A binder for this site on the ribonuclease VapC from Pseudomonadota faces a mixed chemical problem. The surface is mostly helical, and its leucine, isoleucine and tryptophan side chains lie close to acidic and other polar groups, so covering the nonpolar area risks stripping water from groups that need it.

Target sequence: MILVDSSIWVDHLRQGDPVLSRLLNEGRVLAHPFILGELALGNLRQRDEILGLLADLPQAVVAREGEVLHFIREHALSGSGIGYVDAHLLAATRLTSGTALWTRDKRLAQTAERLKLHAGVLH

Starting nanobody (VHH) sequence: QLQLVESGGGLVQAGGSMRLSCAASRNPRTSLYGWHRQAPGKQRELVAKIRGGRIDYADSVKGRFTISRDNTKNTVYLQMNSLKVEDTAVYYCAAFLLADFEKYWGQGTQVTVSS

Predicted complex (target, then binder):
């Protein structure tokens, strides 16, 4: 299973992404409520359709606030250049068995790779 | 590509019932199906939509129309009861696919309600 962050979704919604399209058709994509929230803050064409279909995707395990704060400390994420939503996505990826995180954000990808949570090459 | 084919339209008296069918060429994941209609001289409007187990209706058809899906036949239905002359329109099946980020349309079926 692949947890897909907002950077990938934005590119898909703007111009399409053949890899994401294939993963969606194979049923291998996980969503997360914070990714839905980030996309909802943008200017979406087909807004109700997109947000509804994203909510219907299988959901990653959502880390509790205490679990995310522990995760940040345990992995020394302070000062790494990632945000709190990014930390939530990393924690969710760790908590959801058989899952890797896919992102085009450079800092998040580097952090995910260090934690052995990055999806790597998707074909 | 996804192909959509509507059937079941025709002439019906006011107060009557009619069932429309929309056959899809495949069963895509993460899809929203809907029925739209276009009366002469009017813009196309949403009538009903179904996404997984969630259903929405336009206010003008609530309590009279029912949308449903048969996954074994890749078919979406619109059961129309208590039909009114105002329901006269071309009815279009539509699907929105998250994987393609694209909306697909059928060719439409005419529904005519006579008084």

Numbering is sequential along each chain and follows no antibody scheme. At the start, the binder meets the target through Arg29, Thr30 and Leu32 in CDR1, Arg51 in CDR2, and Phe96, Leu98, Ala99 and Phe101 in CDR3. Each design is built on the running best, initially this starting sequence, and compared with it. All structures are predicted, and all changes in binding are computed rather than measured.

The first design puts leucine in place of Arg29 and isoleucine in place of Leu98. The binder's Arg29 lies against target Asn25 and Gly27 and hydrogen-bonds to the Asn25 backbone, while its Leu98 contacts target Trp9, Leu24 and Leu53 and makes a backbone hydrogen bond to His12. The pair ranks worse and is dropped. The new leucine touches only target Gly27; the isoleucine keeps His12 and Leu53 but trades Trp9 and Leu24 for Ile50. Either loss could be responsible, and this design alone cannot separate them.

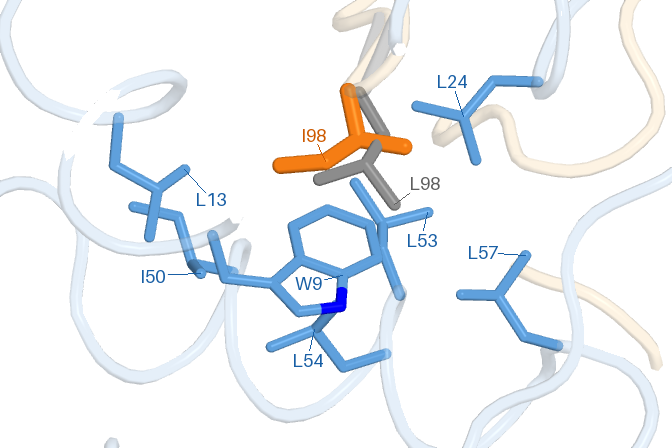
Isoleucine (orange) in place of the binder's Leu98 (gray), with target residues including Trp9, Leu24, Ile50 and Leu53 in blue. These views use one predicted model apiece and draw its polar contacts as dashes; the discussion ignores those that don't recur across predictions.

In CDR1, glutamate in place of Thr30 accompanies glycine in place of Leu32. The original residues touch target Leu57 and Glu49, respectively. The ranking is essentially unchanged, and neither mutation is kept. The glutamate still meets Leu57, whereas the glycine only grazes target Leu53. Binder Leu98 gains contact with target Leu54, and binder Phe101 with target Trp9 and His12, which may offset the missing side chain.

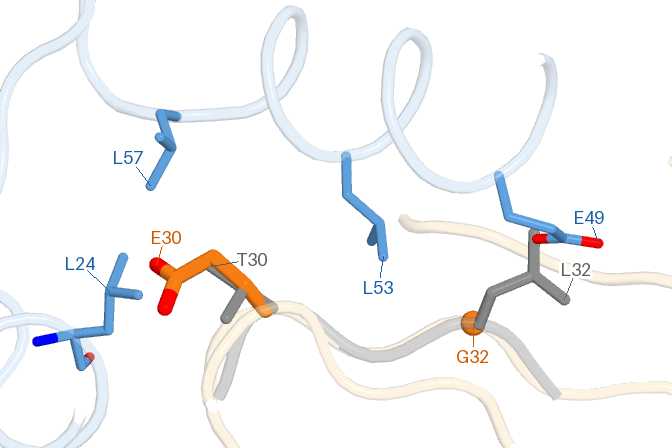
Glutamate in place of Thr30 and glycine in place of Leu32, near target Leu24, Glu49, Leu53 and Leu57.

Leucine in place of Arg29 now appears alone, replacing the binder's contact with target Asn25 and Gly27. It ranks about level with the running best, which stays. The leucine merely brushes target Leu24 through Gly27, so the arginine's hydrogen bond seems dispensable. By inference, the first design suffers mainly from isoleucine at binder position 98, whose branch sits closer to the backbone than leucine's.

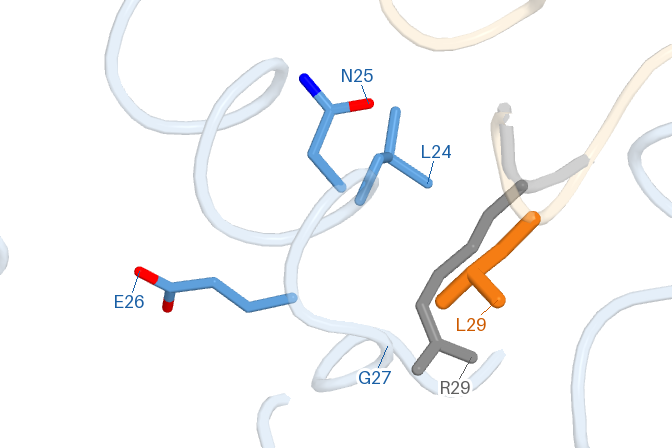
Leucine in place of Arg29, beside target Leu24, Asn25, Glu26 and Gly27.

Phenylalanine in place of Leu98 changes the CDR3 side chain that rests among target Trp9, Leu24 and Leu53. This design is predicted to bind far more weakly. No reliable bound arrangement emerges, so new contacts cannot be assigned. Both residues are hydrophobic, which suggests that the size or flat shape of the ring is the difficulty.

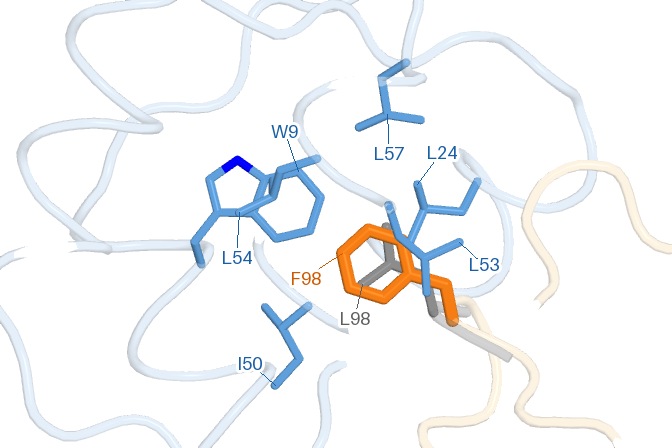
Phenylalanine in place of Leu98, with target Trp9, Leu24, Ile50 and Leu53.

Another design has phenylalanine in place of Arg29, the CDR1 residue bonded to the backbone of target Asn25. Predicted binding hardly moves, and the arginine is retained. The ring gives up that bond and lies against target Glu26 and Gly27. This spot, where a target helix turns into a loop, appears to accept quite different chemistries.

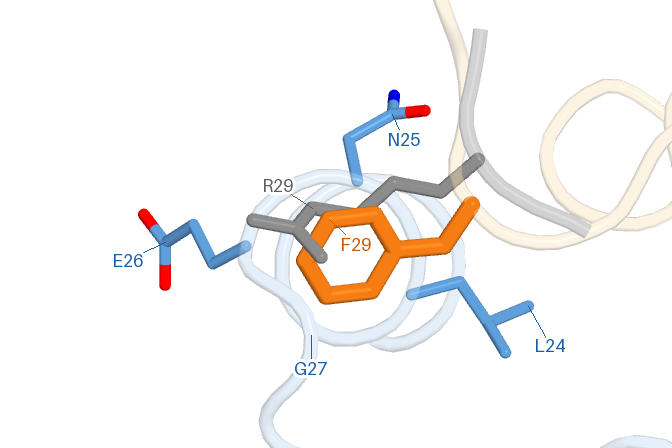
Phenylalanine in place of Arg29, alongside target Leu24, Asn25, Glu26 and Gly27.

Lysine in place of Arg54 alters a CDR2 residue that has no persistent contact with the target. The design is neither superior nor inferior by the score and is set aside. Lysine also fails to engage the target and preserves the positive charge, so the interface probably sees little difference.

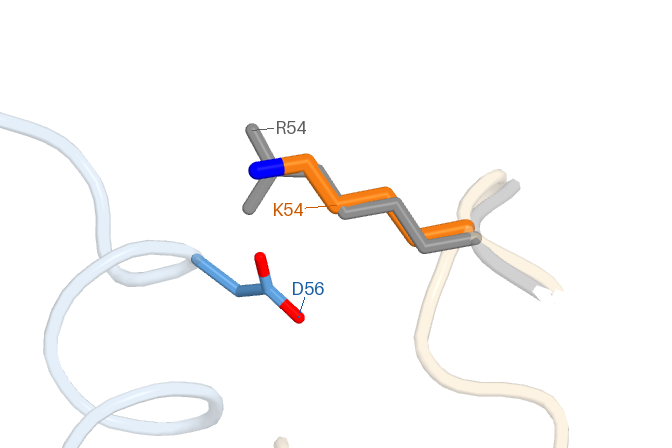
Lysine in place of the binder's Arg54, shown with target Asp56.

In CDR3, valine in place of Phe101 shrinks a side chain that touches target Leu13 and Ile50. The design is predicted to bind more tightly and becomes the running best. Valine keeps Leu13, leaves Ile50 and picks up target His12. A compact residue may settle against the helix bearing His12 and Leu13 more easily than the bulky ring does.

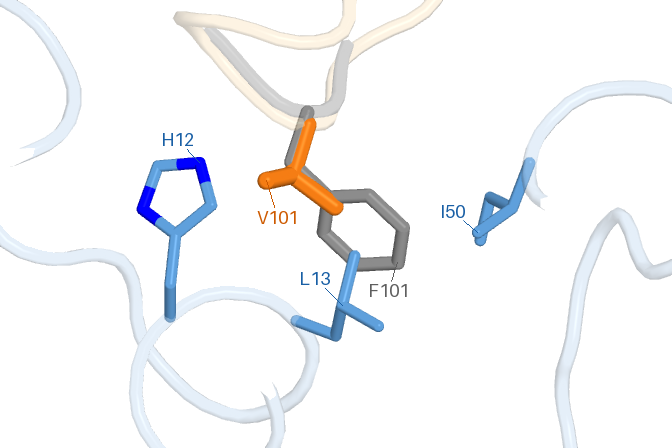
Valine in place of Phe101, with target His12, Leu13 and Ile50.

With Val101 carried forward, lysine in place of Leu98 brings a positive charge to the binder's contact with target Trp9, Leu24 and Leu53. It ranks far lower, and the binder cannot be placed on the target with confidence. A likely cause is the cost of burying an ammonium group among nonpolar side chains that cannot replace its water.

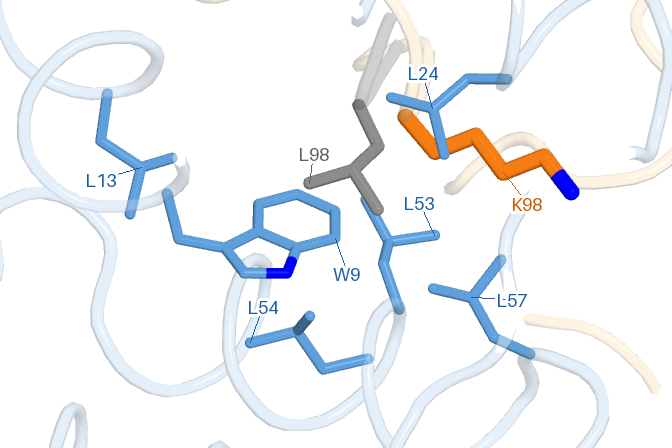
Lysine in place of Leu98, with target Trp9, Leu13, Leu24 and Leu53.

Glutamine in place of Leu32 puts an amide where CDR1 leans on target Glu49. The mutation is predicted to stabilize the complex and joins the running best. Glutamine itself only skims target Glu49 and Leu53, but the binder's Lys103 now forms a salt bridge with Glu49. The benefit may therefore be indirect, with a polar neighbor leaving the carboxylate better placed to pair with the lysine.

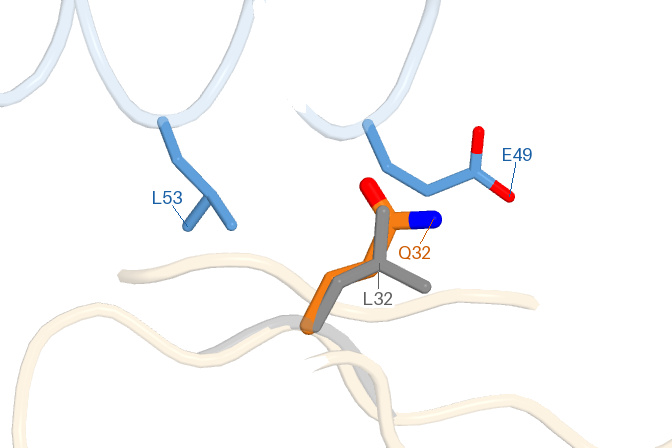
Glutamine in place of Leu32, near target Glu49 and Leu53.

Aspartate in place of Leu98 offers a short, acidic binder side chain to the leucine's partners, target Trp9, Leu24 and Leu53. By the score, the result is greatly inferior. The model finds no dependable complex, plausibly because aspartate both gives up nonpolar contact and brings a strongly hydrated charge into an oily patch.

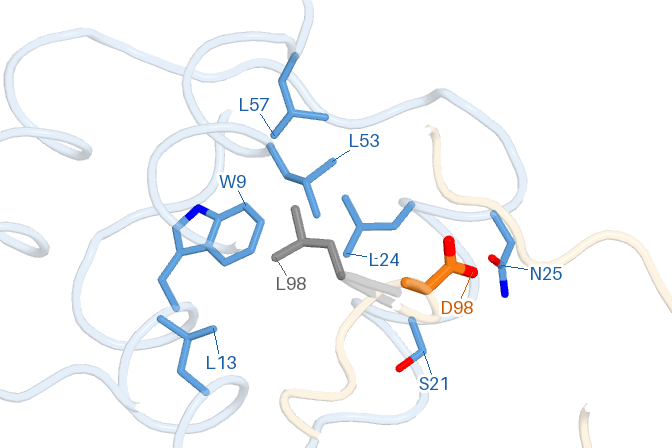
Aspartate in place of Leu98, overlaid on the earlier design's pose, with target Trp9, Ser21, Leu24 and Leu53.

The next design combines phenylalanine in place of Ser31 with tyrosine in place of Arg51. Binder Ser31 scarcely reaches target Leu53, while binder Arg51 lies along target Gly52, Leu53 and Asp56, hydrogen-bonding to the Gly52 backbone and forming a salt bridge with Asp56. The combination ranks much worse. The phenylalanine remains marginal, and the tyrosine exchanges all the arginine's contacts for target Asp48. Binder Gln32 gains target Leu53, and the binder's own Gly52 gains a backbone hydrogen bond to Asp56, but binder Arg29 no longer rests on target Asn25 and the Lys103 salt bridge disappears. Lost charge pairing is a plausible cause, although neither mutation is isolated.

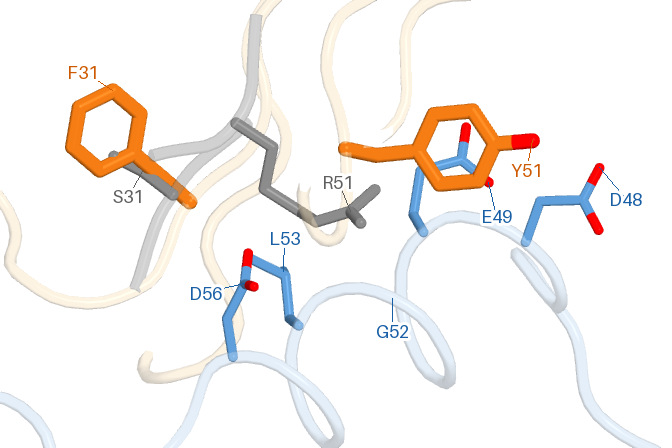
Phenylalanine in place of Ser31 and tyrosine in place of Arg51, with target Asp48, Gly52, Leu53 and Asp56.

At the same binder positions, tryptophan in place of Ser31 comes with lysine in place of Arg51, again altering the slight contact with target Leu53 and the bonds to target Gly52 and Asp56. These mutations are predicted to destabilize the complex severely, leaving no trustworthy geometry to inspect. Keeping the positive charge is not enough in this pairing: lysine may lack the arginine's reach and hydrogen-bonding pattern, or the tryptophan may be too large.

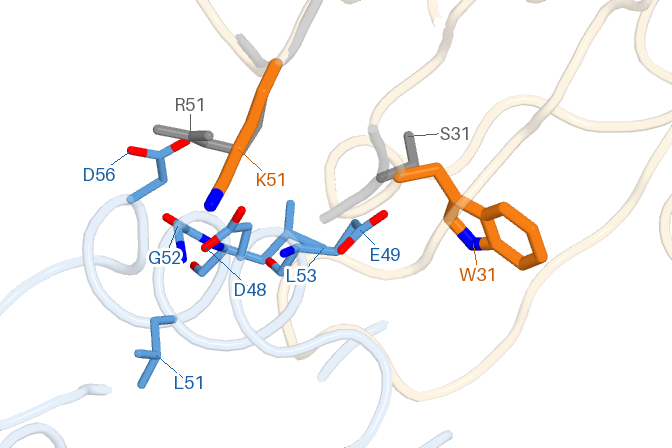
Tryptophan in place of Ser31 and lysine in place of Arg51, overlaid on the earlier design's pose, with target Glu49, Gly52, Leu53 and Asp56.

Phenylalanine in place of Gln32 is paired with tryptophan in place of Leu98. The binder's glutamine lightly touches target Glu49 and Leu53, and its leucine sits against target Trp9, Leu24 and Leu53. Predicted binding is far weaker, and the docked position is uncertain. The earlier result for phenylalanine at position 98 makes the still larger tryptophan a likely cause, though removing the glutamine may contribute.

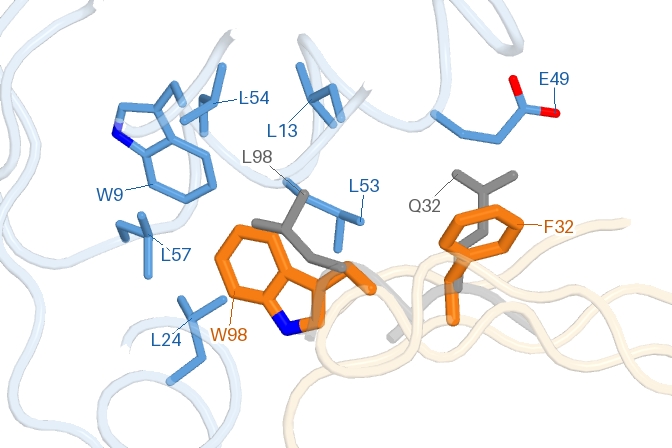
Phenylalanine in place of Gln32 and tryptophan in place of Leu98, with target Trp9, Leu24, Glu49 and Leu53.

Within CDR3, methionine in place of Leu98 accompanies asparagine in place of Val101. The leucine contacts target Trp9, Leu24 and Leu53, and the valine target His12 and Leu13. This design ranks about the same, so the running best stands. Methionine preserves the leucine's contacts and adds target Ile50 and Leu54. Asparagine touches Leu13 and hydrogen-bonds to its backbone, and binder Thr30 gains contact with Leu53. A flexible, nonpolar chain seems able to follow the patch, although the two mutations could have offsetting effects.

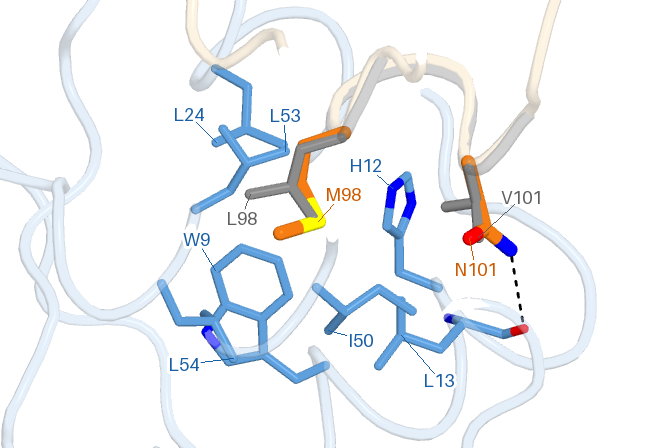
Methionine in place of Leu98 and asparagine in place of Val101, with target Trp9, His12, Leu13, Leu24 and Leu53.

In CDR1, asparagine in place of Thr30 is combined with valine in place of Ser31. In the running best, the threonine only grazes target Leu24, Leu53 and Leu57, and the serine grazes Leu53. The design ranks higher, and both mutations are carried forward. The new residues make the same faint contacts, which therefore do not explain the gain, and neither mutation can be credited alone.

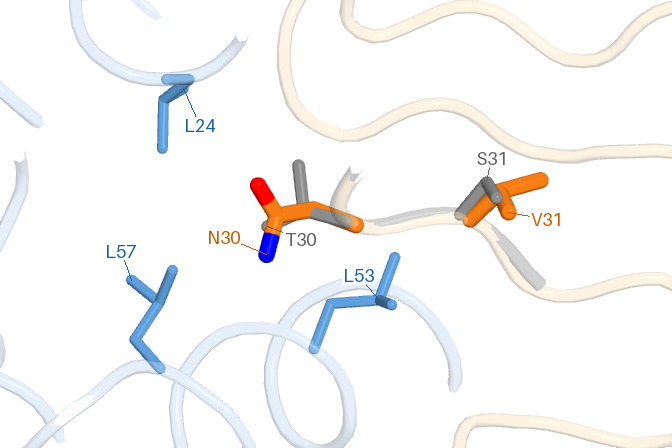
Asparagine in place of Thr30 and valine in place of Ser31, near target Leu24, Leu53 and Leu57.

Histidine in place of the binder's Gly52 adds a side chain where CDR2 just reaches target Asp56. The ranking shows no real change, and glycine stays. Histidine engages Asp56 no more closely, suggesting that there is room for the ring but little for it to do.

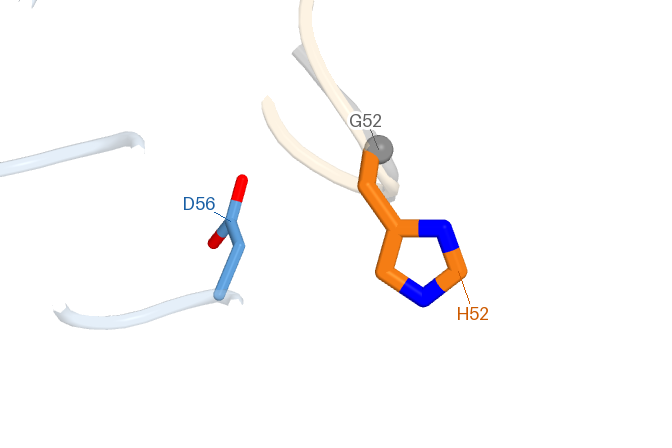
Histidine in place of the binder's Gly52, beside target Asp56.

Glutamine in place of Lys103 neutralizes the CDR3 residue that forms a salt bridge with target Glu49. The design is predicted to bind about equally well and is not adopted. Glutamine hydrogen-bonds to target Gln46 instead, and binder Leu98 gains contact with target Leu57. These interactions may compensate for the lost ion pair.

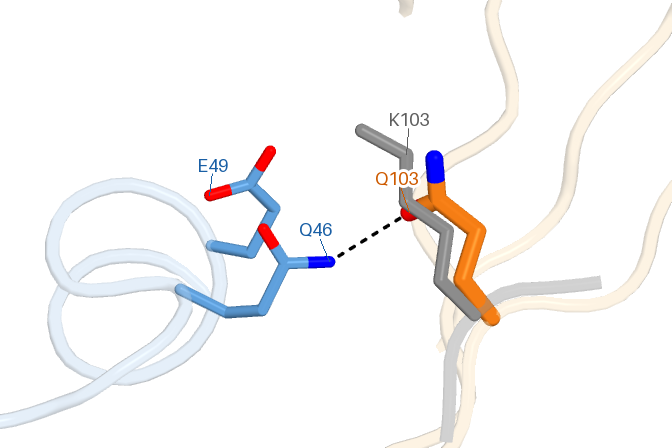
Glutamine in place of Lys103, with target Gln46 and Glu49.

The best design overall carries asparagine in place of Thr30, valine in place of Ser31, glutamine in place of Leu32 and valine in place of Phe101. It ranks far better than the start, and its interface is predicted with confidence.

Final sequence: QLQLVESGGGLVQAGGSMRLSCAASRNPRNVQYGWHRQAPGKQRELVAKIRGGRIDYADSVKGRFTISRDNTKNTVYLQMNSLKVEDTAVYYCAAFLLADVEKYWGQGTQVTVSS

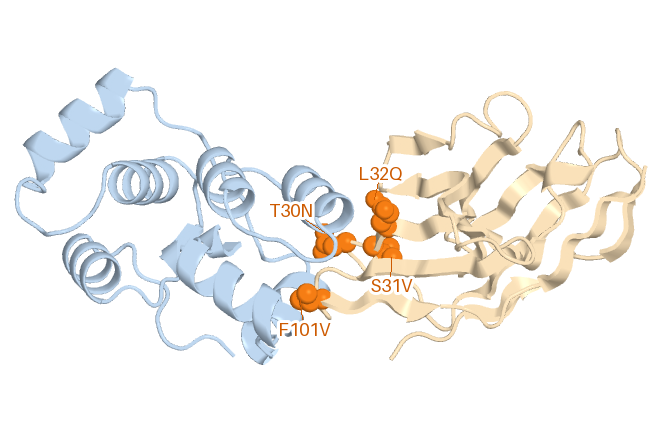
The whole final complex, with the target in pale blue, the binder in pale orange and the side chains that differ from the start as orange spheres.

For this target, the predictions favor a nonpolar CDR3 core flanked by polar contacts. Binder position 98, facing target Trp9, Leu24 and Leu53, suits leucine, with methionine a possible alternative; aromatic and charged residues are best avoided there, and probably isoleucine too. Binder Phe96 covers target Gln46, Glu49, Ile50 and Leu53, and binder Ala99 meets target Ser21 and Leu24, although neither is varied. Arginine is the safest choice at binder position 51, opposite target Gly52 and Asp56, with the caveat that its replacements always come with an aromatic residue at position 31.

Around that core, the predictions prefer compact valine to phenylalanine at binder position 101, glutamine to leucine at 32, and asparagine with valine at 30 and 31. Binder position 103 accepts either a charged or a neutral polar partner for the target, while the substitutions tried singly at binder positions 29, 52 and 54 make little predicted difference.